Side-chain substitutions in a minibinder against thermonuclease

Target, thermonuclease: MKHTLYTYKAIVTSVYDGDTCTVDIDLGLHTWVRGEKIRLSRINAPELRRSERPEGLKSRDFLREQISGKEITIETIKDKKGKYGRYLGEIWIKNEKGKEINVNDLLVKRGFAVYKEY

Starting binder, 92 residues: SLRIKEMVKEFQKENGLPEDYLDDKRIDQFVEIITSSIDMNEALDGVVDFVEKEYKDVSDDEYDDVREFIVDFMTENSEYLREVFEAVRESQ

Here is the predicted structure of the unmutated complex.
């Protein structure tokens, strides 16, 4: 791994589009950081604007179906861009058989996002 | 609703933006979206539609700036907005 990663339980409180959501992060010891904006690491979803909007809405709806209102595992990496930084994150859920699934990869696999280069 | 409008104007000032960055008409439309929403997802959906419609013909940079401003406002005030949404839910 090229940098230190932090892993937390979190509750997804809203989903803006196919690669941006807001979470409440459980830090343990009865302590929470609420209302943190998460950018899904490594991927781009279609924009919610102009010709991309129809596919962007489908991507948003898929992500909401997978995570909105649910407890997830988030692995955070500080965003190195911008003055107020968004946390870059990997989101993990468990499937019906209890296997952990990386949601970032799932979106690409299902055609709702593409991998990007940093 | 007057409280939200005051908060938007203060947020414009805090970010070094003109007092009318969102004009009064657009602030009123934004407030209506917030005060008729039952949760953050519904409010975000309304905001997405509002920005796409109202800023259809502006440059990509201006569109992105307005979108980020509104989303940043909602994120920074999410605790207060949750109280607003709770009140909307209780009124139904």
């Amino acid at each position: 791994m090229k940098h230190t990663l932090y892993t937390y339980k979190a509750i997804v409180t809203s989903v803006y589009d196919g690669d941006t959501c807001t979470v409440d992060i459980d830090l343990g010891l009865h302590t929470w950081v609420r209302g943190e904006k998460i950018r899904l690491s490594r991927i781009n979803a279609p924009e919610l604007r102009r010709s991309e909007r129809p596919e962007g809405l489908k991507s948003r709806d898929f992500l909401r179906e997978q995570i909105s209102g649910k407890e997830i595992t988030i692995e955070t990496i500080k965003d190195k861009k911008g003055k107020y930084g968004r946390y870059l994150g990997e989101i993990w859920i468990k499937n019906e058989k209890g296997k952990e699934i990386n949601v970032n990869d799932l979106l690409v696999k299902r055609g709702f996002a593409v991998y990007k280069e940093y | 609703s007057l409280r939200i409008k005051e908060m938007v104007k203060e947020f414009q000032k805090e970010n070094g933006l003109p007092e009318d960055y969102l004009d009064d008409k657009r602030i009123d439309q934004f407030v209506e979206i917030i005060t008729s929403s039952i949760d953050m997802n519904e409010a975000l959906d309304g905001v997405v539609d509002f920005v796409e419609k109202e800023y259809k013909d502006v440059s990509d940079d201006e569109y992105d700036d307005v979108r980020e401003f509104i989303v940043d406002f909602m994120t920074e005030n999410s605790e207060y907005l949750r109280e607003v949404f709770e009140a909307v839910r209780e009124s139904q």

The site on the target combined a strand surface, including S14, Y16 and K37, with an arginine-rich region formed by R49, R50, R53, R60 and R64. A separate target loop carried K83 and Y84. The starting binder engaged the site through helices 3 and 4, setting L44, V48, R67 and V71 around target Y16 and pairing aspartates with the basic residues.

All structures here were modeled, so every effect on binding is a prediction and not a measurement. Each design was compared with its parent, the best design up to that point.

The first design combined D to S at position 72 with T to S at position 75, and was predicted to bind more tightly than the starting binder. In helix 4, S72 replaced a salt bridge to target K37 with a hydrogen bond and also met target Y84. S75 hydrogen-bonded to the backbone of target G35, which the threonine had only grazed. Binder F11 and N15 also gained contact with the target loop carrying Y84. Smaller side chains may have let the binder settle closer, though neither substitution was tested alone. Both were carried forward.

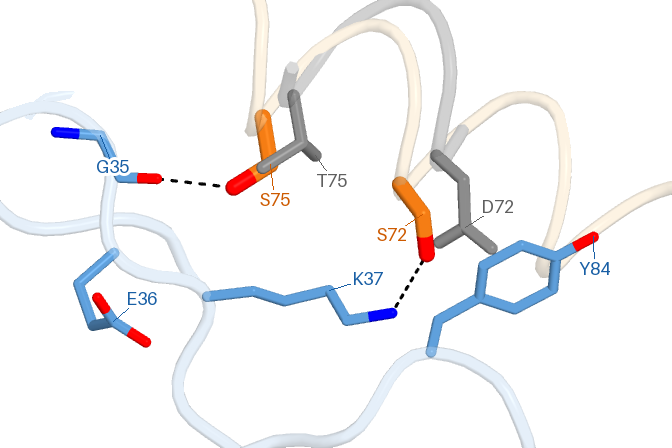
D to S at 72 and T to S at 75, with old side chains in gray, new ones in orange, and target G35, E36, K37 and Y84 in blue. Dashes in these pictures mark polar contacts in a single prediction; the text goes by what most predictions agree on, which may be fewer bonds.

L to E at position 17 weakened predicted binding. This loop leucine had lain at the fringe of target K83 and Y84, whereas the glutamate formed a salt bridge with K83. The contacts did not explain the loss, although an exposed ion pair often fails to repay the cost of displacing water. The parent was retained.

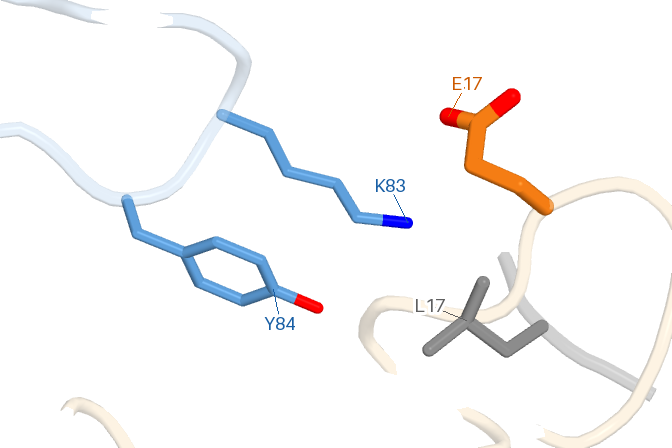
L to E at 17, beside target K83 and Y84.

With L to H at position 44, the design was predicted to bind more tightly. The histidine, in helix 3, kept the leucine's contact with target Y16 and added a hydrogen bond to target S14. Nearby, binder N41 gained hydrogen bonds to target S14 and R64. A flat ring with polar nitrogens plausibly suited a spot between a tyrosine and a serine. This design became the parent.

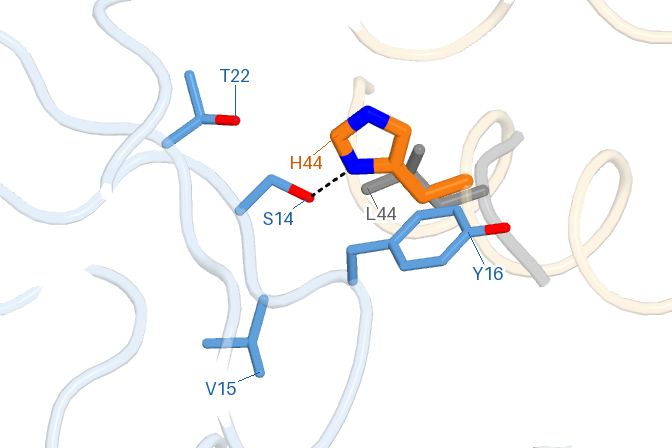
L to H at 44, with target S14, V15, Y16 and T22.

V to A at position 48 also tightened predicted binding. The valine in helix 3 had touched target Y16 and L48, while the alanine touched only Y16. A lost contact does not itself explain a gain, but alanine favors a helix more than the β-branched valine does, and it may have eased crowding. A48 was carried forward.

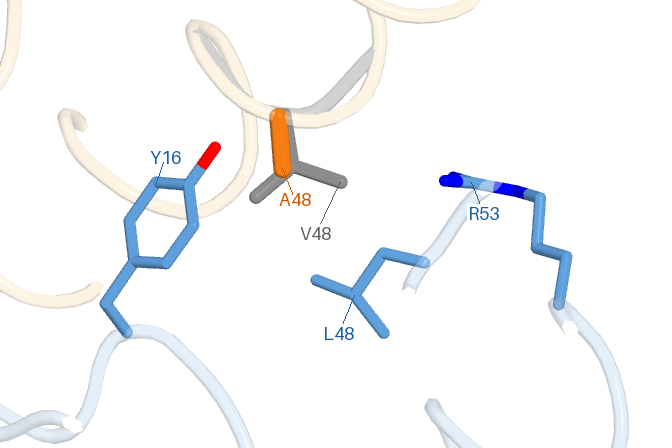
V to A at 48, with target Y16, L48 and R53.

A design pairing H to L at position 44 with F to W at position 69 was predicted to bind more weakly. The leucine still lay against target Y16 but could not hydrogen-bond to target S14. In helix 4, the tryptophan met target Y84 as the phenylalanine had, while binder F11 lost its contact there. Reversing the earlier histidine substitution probably contributed, and the larger ring's effect could not be separated. Neither was kept.

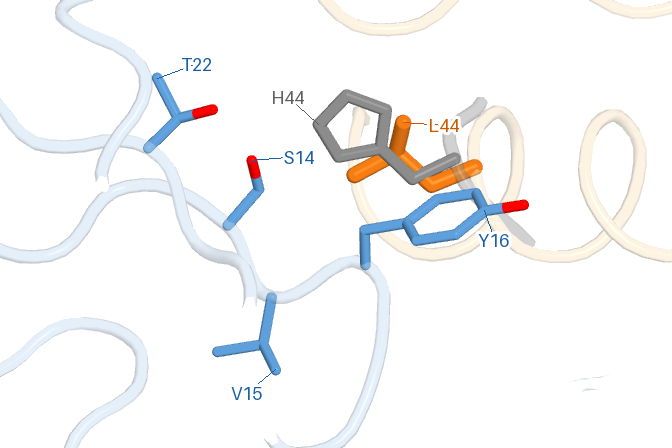
H to L at 44, with target S14, V15, Y16 and T22.

E to D at position 79 left predicted binding about the same. The glutamate in helix 4 had rested against target R34, and the shorter aspartate formed a salt bridge with it. The new pairing brought no clear benefit, so E79 stayed.

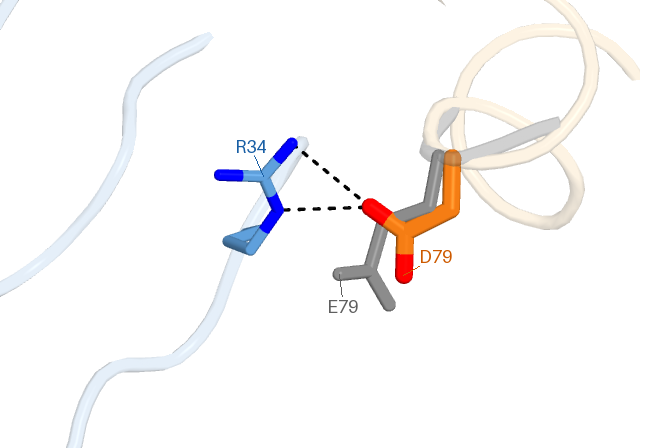
E to D at 79, beside target R34.

Together, L to A at position 17 and V to P at position 71 gave a design predicted to bind much more weakly. The alanine largely withdrew from target K83, while the proline kept the valine's contacts with target Y16 and K37. Proline lacks the amide hydrogen that a helix needs, so strain within helix 4 was a likely cause, though the pair did not isolate it. Both were dropped.

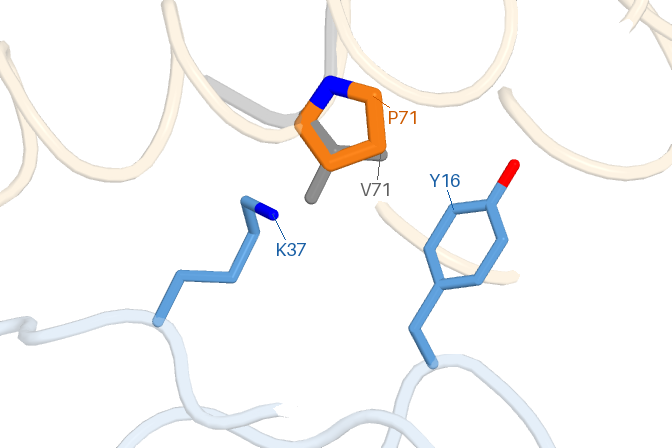
V to P at 71, with target Y16 and K37.

E to D at position 68 made little difference to predicted binding. Shortening this helix 4 side chain removed a salt bridge with target K37 but preserved contact with target Y84, suggesting that the bridge was dispensable. The parent kept E68.

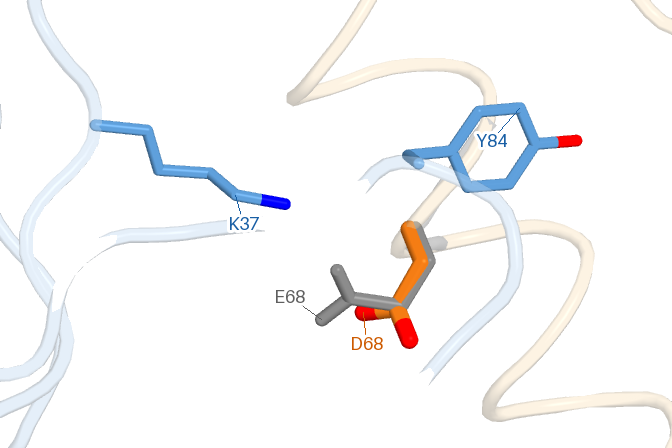
E to D at 68, with target K37 and Y84.

After K to N at position 56, the design was predicted to bind about as tightly as its parent. Both residues hydrogen-bonded to target R49 and R50 through the backbone of the binder loop, which probably explained why the side chain mattered little. K56 remained.

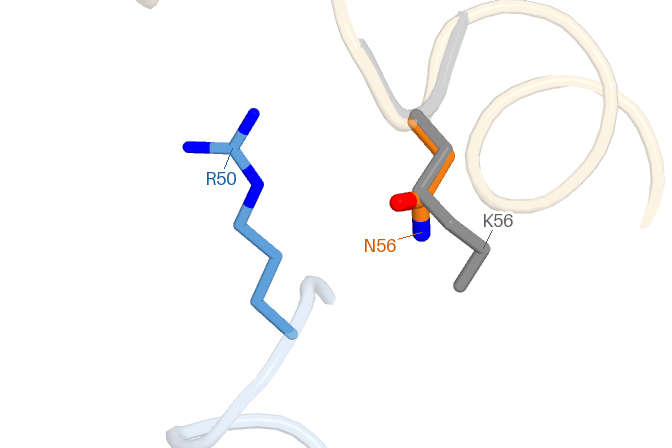
K to N at 56, near target R50.

M to I at position 40 was predicted to weaken binding. Either side chain touched target S14 from helix 3, but with isoleucine the neighboring binder residue N41 lost its backbone hydrogen bond to S14 and its contacts with target R64. Branching close to the backbone may have shifted how this part of the helix sat. The methionine was retained.

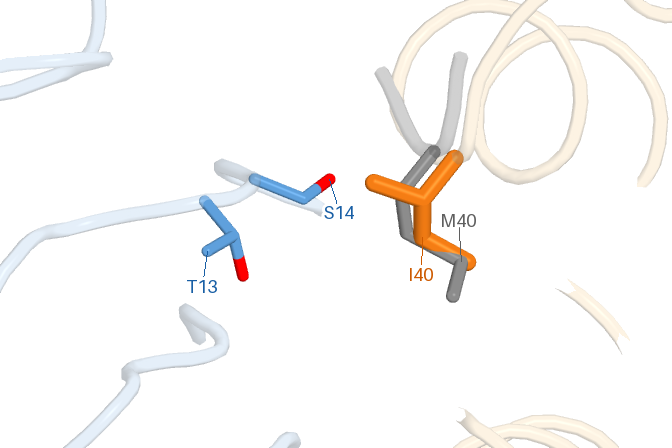
M to I at 40, with target T13 and S14.

Combining D to Y at position 60 with V to N at position 71 left predicted binding essentially unchanged. In helix 4, the tyrosine gave up salt bridges to target R49 and R50, and instead lay against target E47 and hydrogen-bonded to it. The asparagine preserved contact with target Y16 and K37. Both may have been tolerated, or their effects may have canceled. Neither was carried forward.

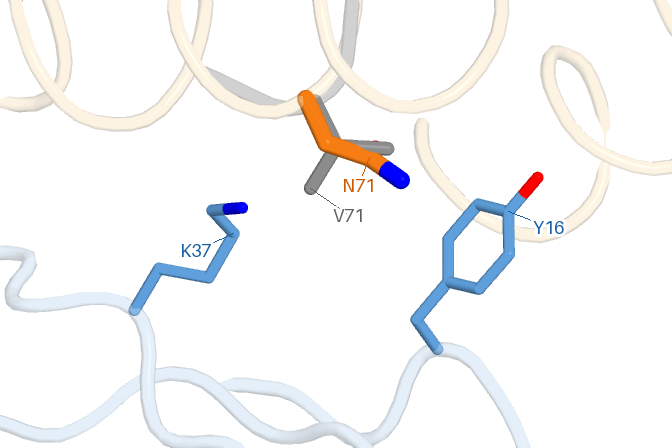
V to N at 71, with target Y16 and K37.

The design with H to I at position 44 and F to M at position 69 was predicted to bind far more weakly. The new residues still touched target Y16 and Y84, respectively, but the hydrogen bond from position 44 to target S14 disappeared, as did those from binder N41 to target S14 and R64. This fitted a preference for histidine at 44, although losing the aromatic ring at 69 could also have mattered. The parent stood.

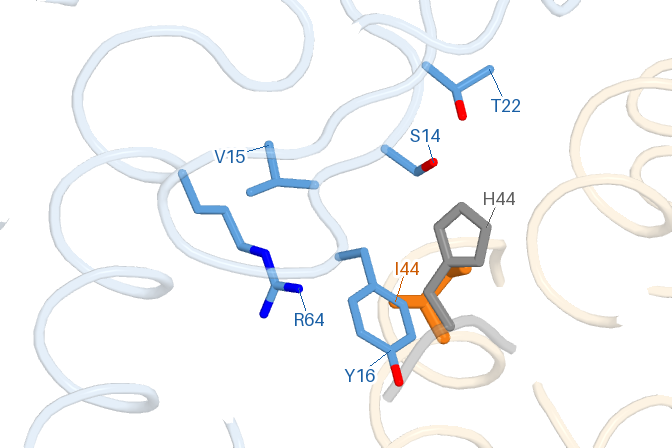
H to I at 44, with target S14, V15, Y16, T22 and R64.

Weaker binding was predicted for D to A at position 45 together with R to Q at position 67. The alanine in helix 3 lost the salt bridges to target R60 and R64. The glutamine in helix 4 stayed against target Y16 and hydrogen-bonded to it, but lost the bridge to target E47. Poorer charge matching was a reasonable explanation, with each position's share unknown. Both were discarded.

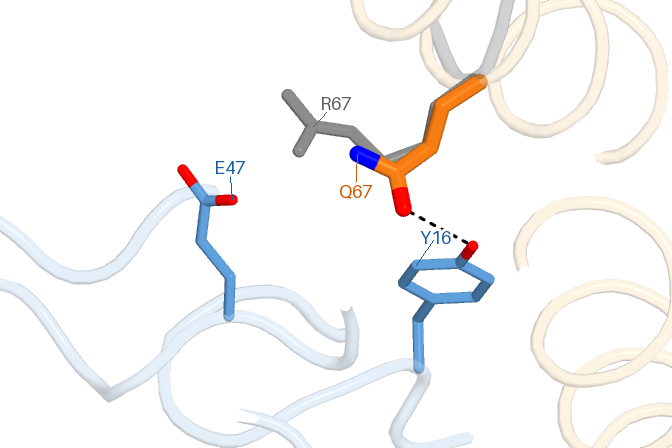
R to Q at 67, with target Y16 and E47.

F to Y at position 11 plus N to P at position 41 produced no clear change in predicted binding. The ring in helix 1 still met target Y84. The proline in helix 3 touched target S14 but lost the asparagine's hydrogen bonds to target S14, V15, R64 and S68. New hydrogen bonds from binder G16 and S78 may have compensated. Even so, the result cautioned against blaming earlier losses on the N41 bonds alone. The parent was kept.

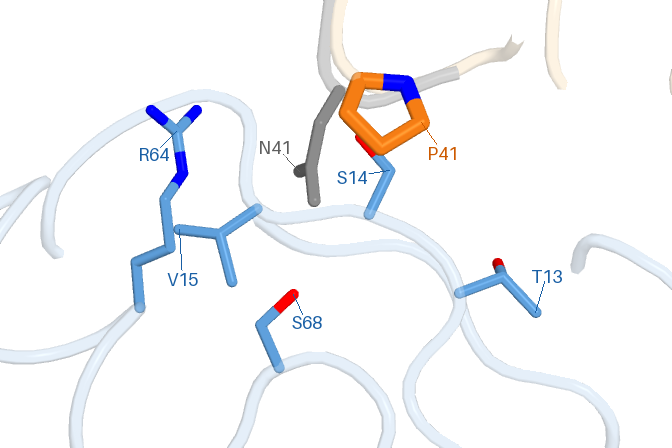
N to P at 41, with target T13, S14, V15, R64 and S68.

With D to E at position 49, predicted binding stayed level. The aspartate in helix 3 had formed a salt bridge with target R53, which the longer glutamate only brushed. That bridge apparently contributed little, and D49 remained.

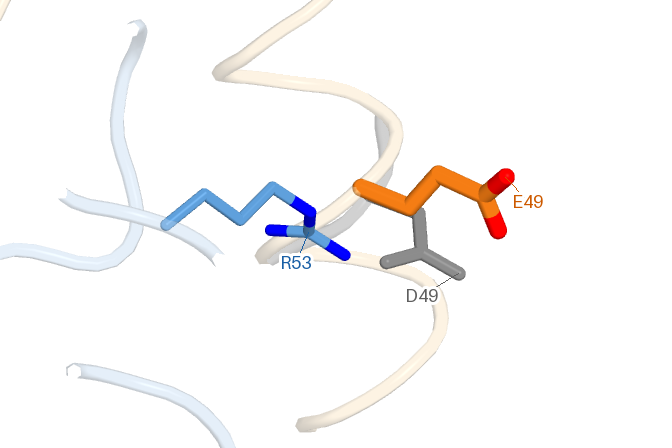
D to E at 49, beside target R53.

D to E at position 60 was likewise predicted to be roughly neutral. The glutamate lost the salt bridges to target R49 and R50 and made only glancing contact with R49. As in the design with tyrosine here, these bridges seemed dispensable. The substitution was not adopted.

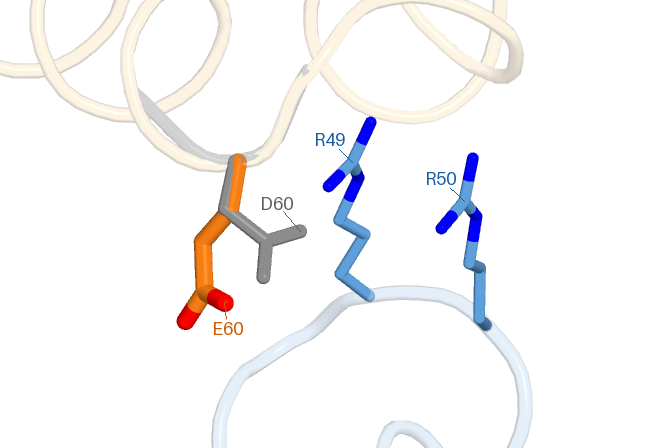
D to E at 60, with target R49 and R50.

The best design overall was the fourth, which carried H44, A48, S72 and S75 and was predicted to bind much more tightly than the starting binder. Its interface was modeled with confidence.

Final binder: SLRIKEMVKEFQKENGLPEDYLDDKRIDQFVEIITSSIDMNEAHDGVADFVEKEYKDVSDDEYDDVREFIVSFMSENSEYLREVFEAVRESQ

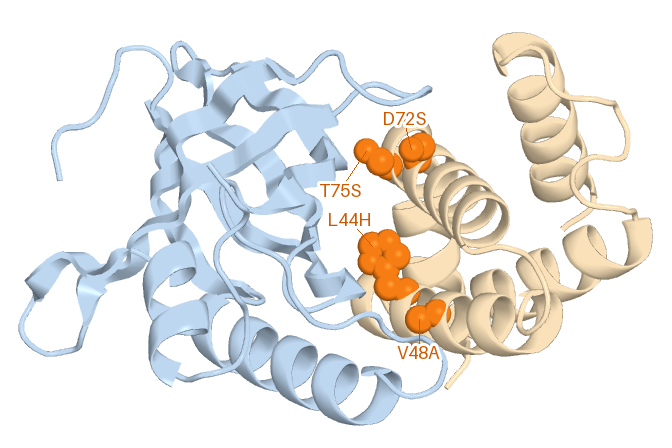
The whole final complex, with the target in pale blue, the binder in pale orange, and side chains that differ from the start as orange spheres.

Taken together, the predictions favored a binder that surrounded target Y16 from positions 44, 48, 67 and 71. The clearest preferences were for histidine at 44, able to touch Y16 while hydrogen-bonding to target S14, and for a small alanine at 48. Serines at 72 and 75 were favored as a pair near target G35, K37 and Y84. Paired substitutions also supported keeping an acid at 45 facing target R60 and R64, an arginine at 67 facing target E47 and, less certainly, phenylalanine at 69 against target Y84.

Salt bridges from binder positions 49, 60, 68 and 79 appeared to matter little. The predictions argued against glutamate at 17 and isoleucine at 40 and, with the caution due to paired substitutions, against isoleucine at 44 and a proline within helix 4 at 71.